# Tuning a nanobody against a lupin cupin protein

The starting design is a nanobody modelled against a short helical stretch of its target, an (S)-ureidoglycine aminohydrolase cupin domain-containing protein from Lupinus.

Target: MTISEINGVMIETQPPQSKLEMVGIKNWGVWESAPVKFTKTFTQAQVTAYIVEGKFNFTVEGNAETIELGVGDMANFPIDSIVTFDIIQPLKIRYLVEN

Starting nanobody: QVQLQESGGGLVQAGGSLRLSCAASGTTSGISIMGWYRQAPGKERELVAGISSGGRTNYADSVKSRFTISRDNAKNTVYLQMNSLKPEDTAVYYCAAHSDLGFDNHYWGQGTQVTVSS

Predicted starting complex, target first:
Amino acid sequence: MTISEINGVMIETQPPQSKLEMVGIKNWGVWESAPVKFTKTFTQAQVTAYIVEGKFNFTVEGNAETIELGVGDMANFPIDSIVTFDIIQPLKIRYLVEN
Amino acid sequence: QVQLQESGGGLVQAGGSLRLSCAASGTTSGISIMGWYRQAPGKERELVAGISSGGRTNYADSVKSRFTISRDNAKNTVYLQMNSLKPEDTAVYYCAAHSDLGFDNHYWGQGTQVTVSS
Repeated sequence: MTISEINGVMIETQPPQSKLEMVGIKNWGVWESAPVKFTKTFTQAQVTAYIVEGKFNFTVEGNAETIELGVGDMANFPIDSIVTFDIIQPLKIRYLVEN
Repeated sequence: QVQLQESGGGLVQAGGSLRLSCAASGTTSGISIMGWYRQAPGKERELVAGISSGGRTNYADSVKSRFTISRDNAKNTVYLQMNSLKPEDTAVYYCAAHSDLGFDNHYWGQGTQVTVSS
């Protein structure tokens, strides 16, 4: 388990089950996507994503580092972040939107 | 190390209310979420409610609208207000905290008994 940050994006690899339970993961939304590359600007809400299936890479504007996340990983994308996602395997996530 | 101290349990008649408290002490700066679990005789422990350091709450469906979790940041204390109590709410209630720092990431209190009689 590792917690890190890049330009405000918080990354937690393999959070323990106790944390997932306490954040209420089973009540989060579900989103699925085929492999695709796109850029999203988080203008009105932060989003936390937990990967159930698949994997993606992302790059945060202002930093050259590419981060790969896969099953069991979690990331929080704060308001005003600009993130390019490259979904490399069919993806299923649990997500939480917070204003 | 984080230590959690529960209080406020007891015996109450159905329809009554109780307020549980849990004070956190020690190295509390890394705590990202606190909450309450309960375990009734013969059942698995279940999450009751959680509250993040930013104040976001979540509840088990069985207690929504009857229980309210809150926190006092100055005292590092979380509360569980339990209203309209039912016999099926009878359980040992445990405070829990998750820390994003250190090697030990999850902490439990000793538990406080809540008994709801008809």

Numbering runs sequentially along each chain, without an antibody scheme. The binder's Ile33, Tyr37, Leu47, Ala96 and His106 gather around target Met22. On either side, binder Arg56 forms a salt bridge with target Glu98, and binder Asp100 forms another with target Lys19.

Every structure here, and every gain or loss in binding, is computed rather than measured. Each mutant is built from, and compared with, the best design so far: the current lead.

## 1. His106Asn

After His106Asn in CDR3, does the binder hold its target more or less tightly?

Prediction: More tightly, and this becomes the current lead. Histidine rests against target Ser18 and Met22, whereas the smaller asparagine hydrogen-bonds to Ser18 and touches Pro16. Binder Arg56 and Asn58 also gain hydrogen bonds, suggesting a better overall seating.

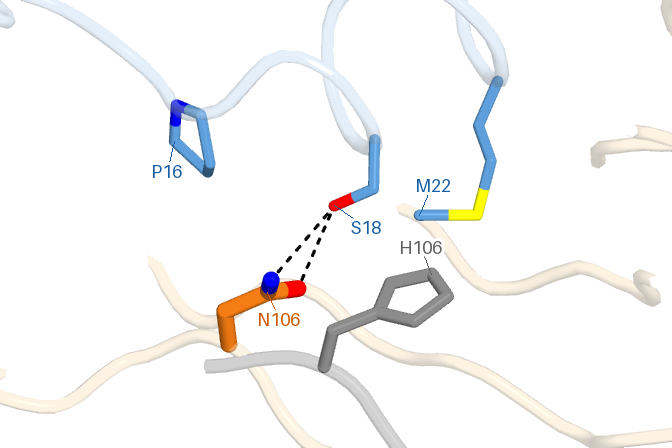
His106Asn beside target Pro16, Ser18 and Met22, with the old side chain gray, the new one orange and target residues blue. Dashes in these pictures mark polar contacts in a single prediction; some don't hold up in repeat predictions, and the text doesn't count them.

## 2. Gly35Pro

Is Gly35Pro, in CDR1, bad news for binding?

Prediction: Yes, very bad news. Glycine only grazes target Met22, and with proline the complex cannot be modelled reliably. Proline's rigid ring and missing backbone NH may distort this part of the binder.

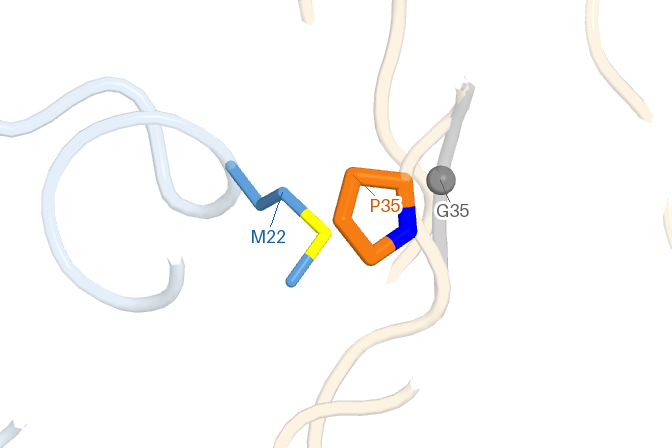
Gly35Pro overlaid near target Met22.

## 3. Asp100Leu

Does the CDR3 mutant Asp100Leu lose affinity?

Prediction: Yes, affinity is lost. Aspartate touches target Ile3 and pairs with Lys19, despite the like charge of nearby Glu12. Leucine leaves the pose uncertain, perhaps because it removes this design's only acidic partner for that lysine.

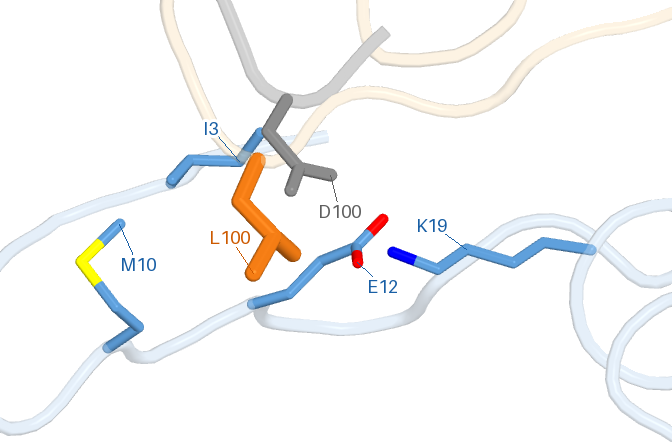
Asp100Leu among target Ile3, Glu12 and Lys19.

## 4. Asp100Phe

With Asp100Phe, is binding stronger or weaker?

Prediction: Much weaker, with no dependable pose. Phenylalanine also cannot form the salt bridge to target Lys19, and its bulky ring may fit poorly beside Ile3.

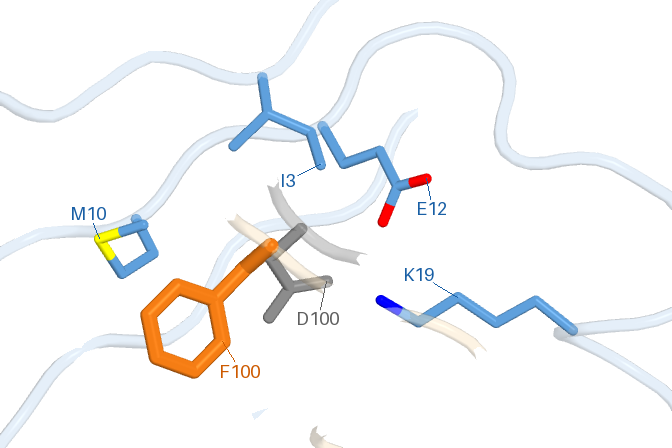
Asp100Phe among target Ile3, Glu12 and Lys19.

## 5. Ile33Leu, Arg56Ser and Ser99Phe

Do Ile33Leu, Arg56Ser and Ser99Phe, one in each CDR, hurt binding?

Prediction: Yes, severely, and no clear binding mode emerges. Binder Ile33 lies against target Met22 and Val23, Arg56 reaches Val23, Leu96 and Glu98, and Ser99 just brushes Ile3. Serine is too short to stand in for arginine, but no single substitution can be blamed.

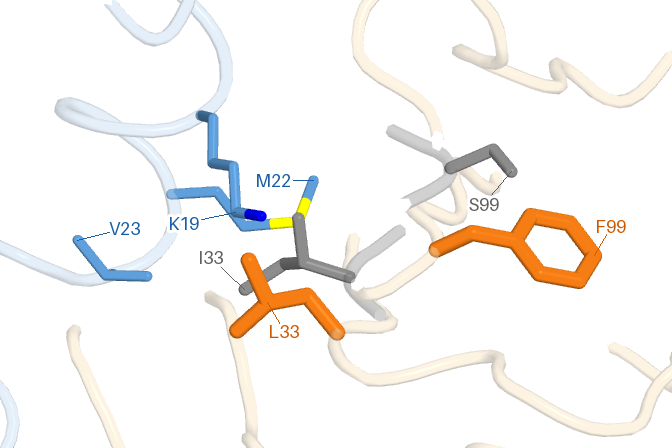
Ile33Leu and Ser99Phe, with target Lys19, Met22 and Val23.

## 6. Ser32Asp

Does Ser32Asp in CDR1 cost affinity?

Prediction: No, it brings a large gain and becomes the current lead. Serine scarcely reaches target Lys19, while aspartate forms a salt bridge with it. Binder Asp100 gives up both that pairing and its closeness to target Glu12. The new aspartate is also near Glu12, but seems better placed to serve the lysine.

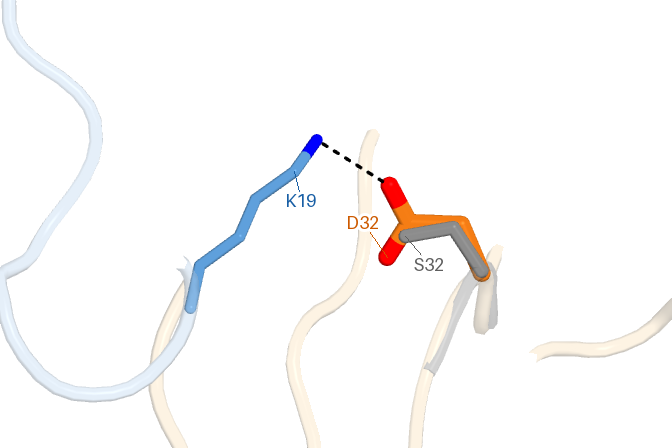
Ser32Asp beside target Lys19.

## 7. Asn105Arg

Does Asn105Arg in CDR3 tighten or loosen binding?

Prediction: It tightens binding and is carried forward. Asparagine touches only target Met1. Arginine lies along Ile3 and Pro16, forms a salt bridge with Glu12 and hydrogen-bonds to the backbone of Thr13 and Gln14. A long, positive side chain appears well matched to this acid and the neighbouring backbone oxygens.

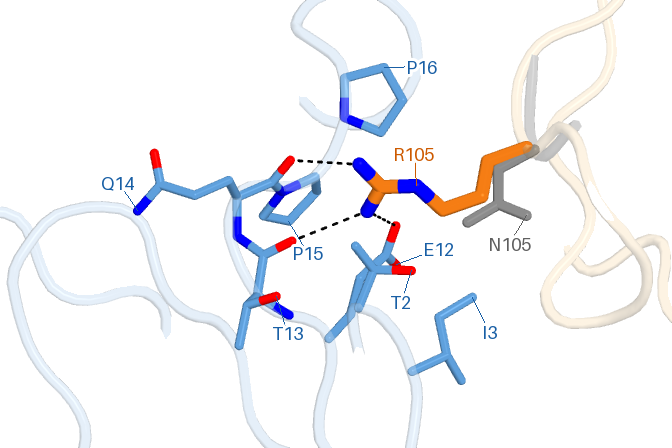
Asn105Arg with target Ile3, Glu12, Thr13, Gln14 and Pro16.

## 8. Asp32Gln, Gly50Met and His98Asp

Is combining Asp32Gln, Gly50Met and His98Asp bad news?

Prediction: Yes, very, leaving no trustworthy pose. Glutamine lacks the charge that pairs with target Lys19, and methionine adds bulk where CDR2's glycine skims target Met22. In CDR3, an acid replaces the histidine that hydrogen-bonds to target Glu12, inviting repulsion. Any of these could contribute.

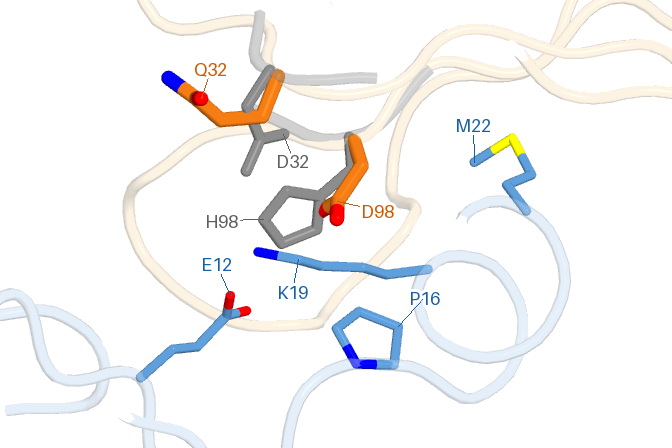
His98Asp and Asp32Gln overlaid near target Glu12, Pro16, Lys19 and Met22.

## 9. His98Tyr

Does the His98Tyr mutant lose affinity?

Prediction: Yes, a great deal. Like histidine, tyrosine hydrogen-bonds to target Glu12 and presses against Pro16 and Lys19. However, binder Ala96 loses target Met22, and binder Arg105 loses its hydrogen bond to target Thr13. The larger ring may keep its own contacts at its neighbours' expense.

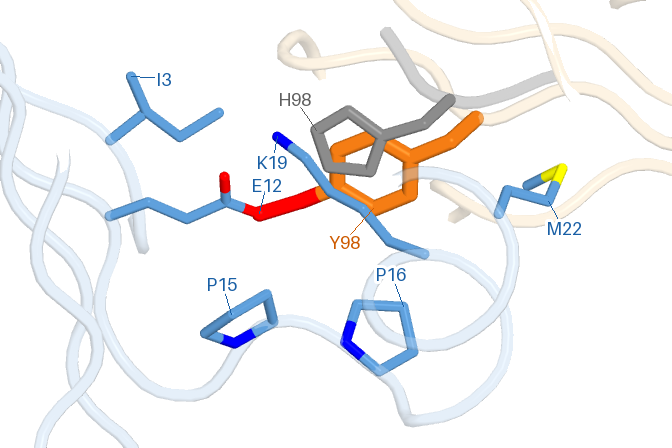
His98Tyr among target Glu12, Pro16, Lys19 and Met22.

## 10. Asp32Glu, Ala96Leu and Arg105Val

After Asp32Glu, Ala96Leu and Arg105Val, is the grip firmer or looser?

Prediction: Far looser, and the pose is unresolved. Glutamate lengthens the acid facing target Lys19, leucine may crowd target Met22, and valine cannot reproduce arginine's polar contacts with target Glu12, Thr13 and Gln14. Their effects cannot be separated.

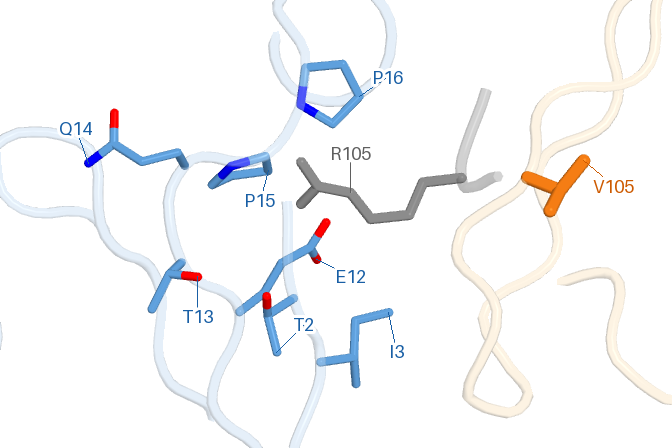
Arg105Val with target Glu12, Thr13, Gln14 and Pro16.

## 11. Ile33Phe

Is Ile33Phe harmful to binding?

Prediction: Yes, very harmful. Isoleucine nestles against target Met22 and Val23, while phenylalanine yields no reliable complex. This hydrophobic spot probably lacks room for an aromatic ring.

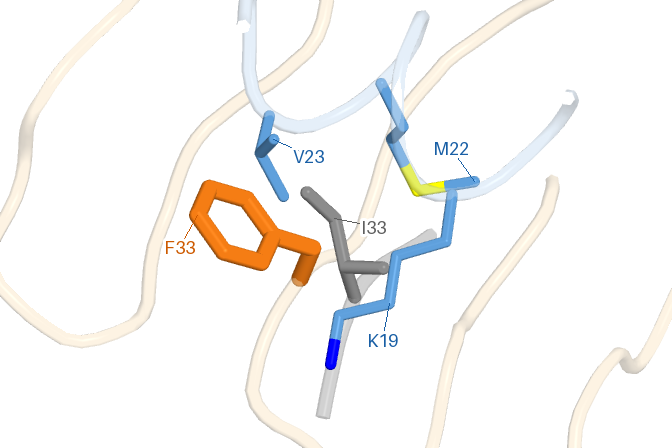
Ile33Phe beside target Lys19, Met22 and Val23.

## 12. Asn58Tyr

Does Asn58Tyr in CDR2 give up affinity?

Prediction: Yes, a lot. Asparagine hydrogen-bonds to the backbone of target Glu21 and touches Val23 and Gly24. With tyrosine the binder adopts a different pose, its ring meeting target Ala34, Pro35 and Pro90. The small amide likely helps anchor the original arrangement.

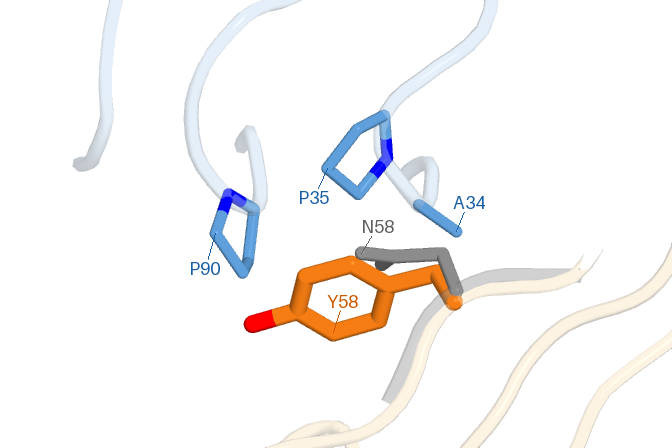
Asn58Tyr overlaid near target Ala34, Pro35 and Pro90.

## 13. Ile33Val, Asp100Leu and Asn106Asp

With Ile33Val, Asp100Leu and Asn106Asp, is binding stronger or weaker?

Prediction: Stronger, and all three enter the current lead. Each position keeps its target partners: Met22 and Val23 for valine, Ile3 for leucine, and Pro16 and Ser18 for aspartate. Binder Arg105 adds packing against target Glu12.

Asp100Leu is unfavorable in mutant 3, but binder Asp32 now pairs with target Lys19, which plausibly frees position 100 to be hydrophobic. This mutant alone cannot apportion the credit.

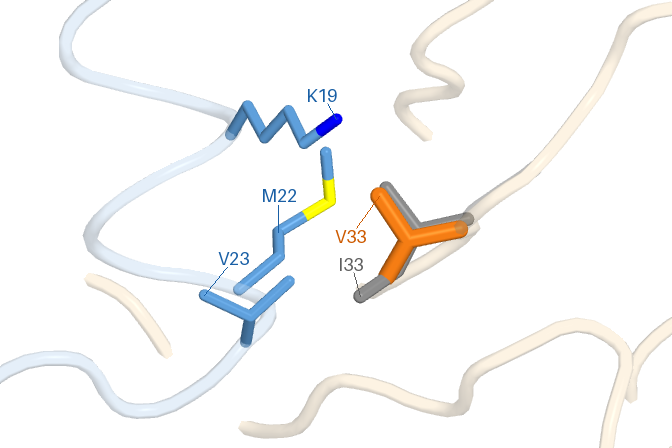
Ile33Val beside target Lys19, Met22 and Val23.

## 14. Gly35Thr, Ala97Tyr and Leu100Val

Do Gly35Thr, Ala97Tyr and Leu100Val spell trouble?

Prediction: Yes, serious trouble, with no convincing pose. Threonine and tyrosine enlarge small residues at the fringe of target Met22, while valine shortens the side chain touching target Ile3. Crowding is plausible, though the culprit is unknown.

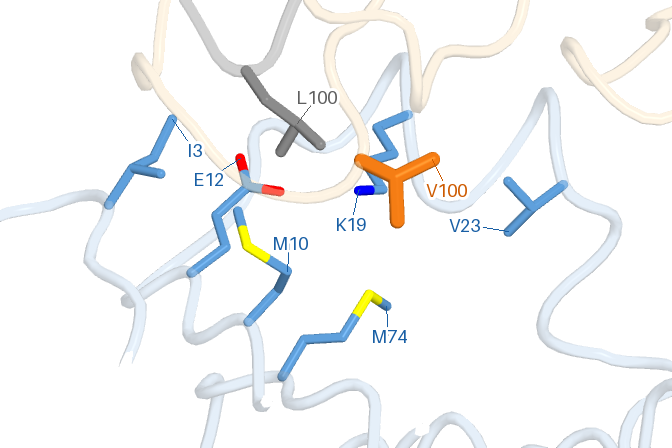
Leu100Val overlaid near target Ile3, Glu12 and Lys19.

## 15. Ala97Val

Does Ala97Val in CDR3 reduce affinity?

Prediction: Yes, it does. Valine, like alanine, makes only glancing contact with target Met22. Elsewhere, binder Tyr37, Leu47 and Asn58 lose contacts with target Ser18, Glu21 and Asn27, respectively. The extra bulk may nudge the binder out of register.

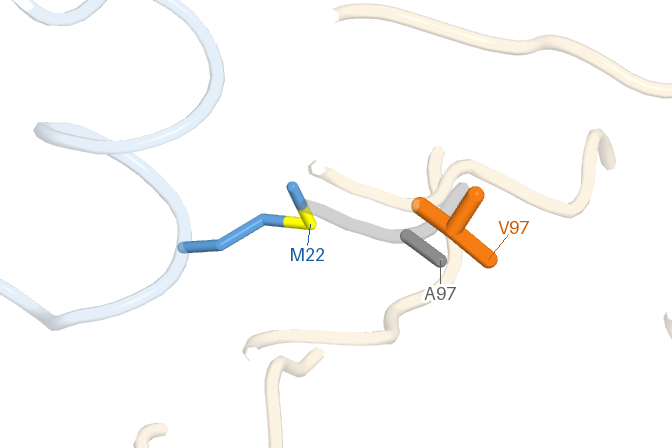
Ala97Val near target Met22.

## 16. Val33Ile

After Val33Ile, does the binder hold on more or less tightly?

Prediction: Less tightly. Both residues contact target Met22 and Val23, but with isoleucine, binder Tyr37, Asn58 and Arg105 lose contacts with target Ser18, Asn27 and Ile3, respectively. This reversal suggests that the smaller valine contributes to the gain in mutant 13.

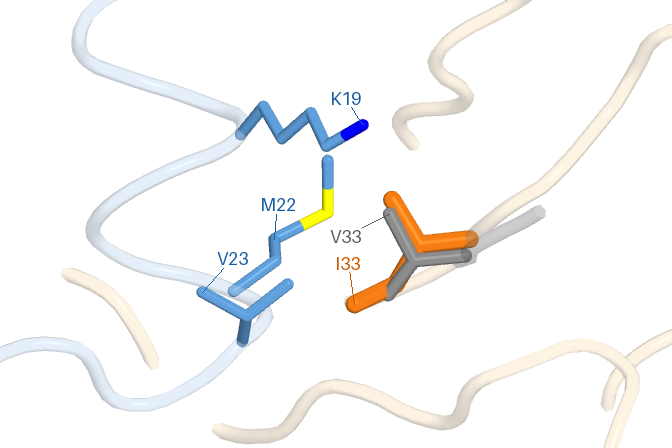
Val33Ile beside target Lys19, Met22 and Val23.

## 17. Ser99Lys, Leu101Tyr and Asp106Asn

Are Ser99Lys, Leu101Tyr and Asp106Asn, all in CDR3, bad news?

Prediction: Yes, binding weakens. Lysine loses serine's faint touch on target Ile3, tyrosine reaches Ile3 where leucine had no lasting contact, and asparagine retains target Pro16 and Ser18. Meanwhile, binder Arg105 stops packing against target Ile3 and Pro16, and binder Tyr37 against target Ser18. Those losses may outweigh the new contact, but which substitution causes them is unclear.

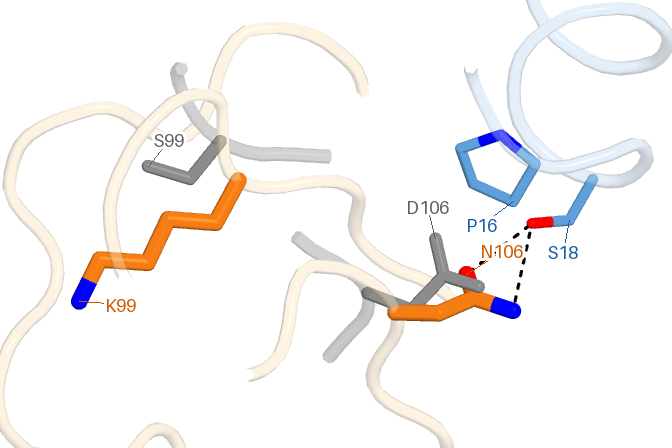
Asp106Asn and Ser99Lys, with target Pro16 and Ser18.

## 18. Arg56Leu

Does the CDR2 mutant Arg56Leu lose affinity?

Prediction: Yes, sharply, and its placement becomes uncertain. Arginine hydrogen-bonds to the backbone of target Val23 and rests on target Leu96. Leucine offers a greasy surface but no side-chain donor, so the polar tip probably matters.

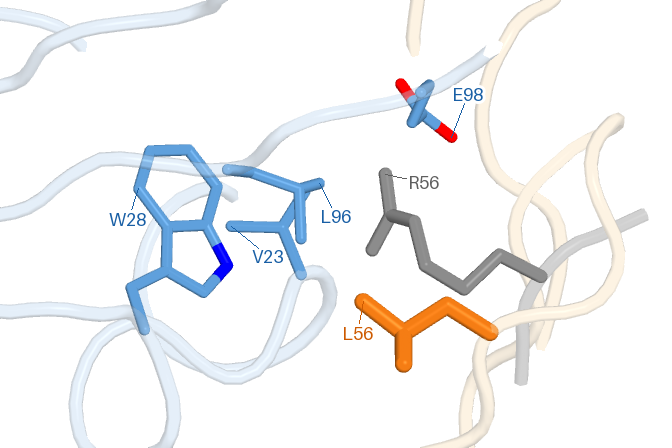
Arg56Leu with target Val23, Trp28, Leu96 and Glu98.

## 19. Asp32Tyr

Does Asp32Tyr strengthen or weaken binding?

Prediction: It weakens binding greatly, and no reliable pose is found. A large, neutral ring replaces the acid paired with target Lys19. With leucine at binder position 100, the lysine's earlier partner is presumably no longer there to compensate.

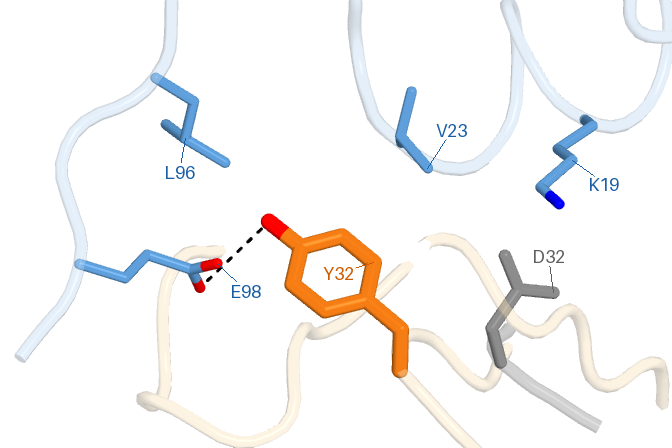
Asp32Tyr with target Lys19, Val23, Leu96 and Glu98.

## What this target wants

The best design is mutant 13, carrying Ser32Asp, Ile33Val, Asp100Leu, Asn105Arg and His106Asp relative to the start. Its predicted binding is far better than the starting design's, and its interface is modelled with confidence.

Final nanobody: QVQLQESGGGLVQAGGSLRLSCAASGTTSGIDVMGWYRQAPGKERELVAGISSGGRTNYADSVKSRFTISRDNAKNTVYLQMNSLKPEDTAVYYCAAHSLLGFDRDYWGQGTQVTVSS

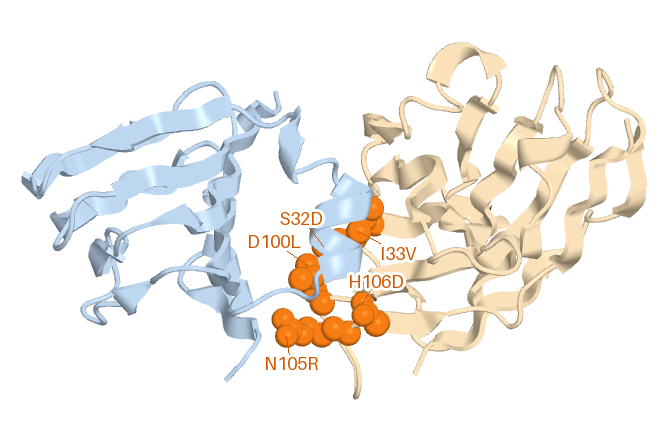
The final complex, with the target pale blue, the binder pale orange and side chains that differ from the start as orange spheres.

The predictions favor a snug hydrophobic seat for target Met22, built from binder Val33, Tyr37, Leu47 and Ala96. Around it, they favor matched charges: binder Asp32 for target Lys19, and binder Arg105, alongside His98, for target Glu12. Binder Arg56 and Asn58 supply hydrogen bonds to the target's helical backbone, and a small polar residue at binder position 106, aspartate or asparagine, suits target Ser18. Leucine at binder position 100 is accommodated against target Ile3 in a design where Lys19 has another partner.

They disfavor proline at binder position 35, extra bulk at 33 and 97, and tyrosine at 32, 58 or 98. Above all, they warn against crowding target Met22, leaving target Lys19 unpaired, or trading a backbone hydrogen bond for a merely hydrophobic side chain.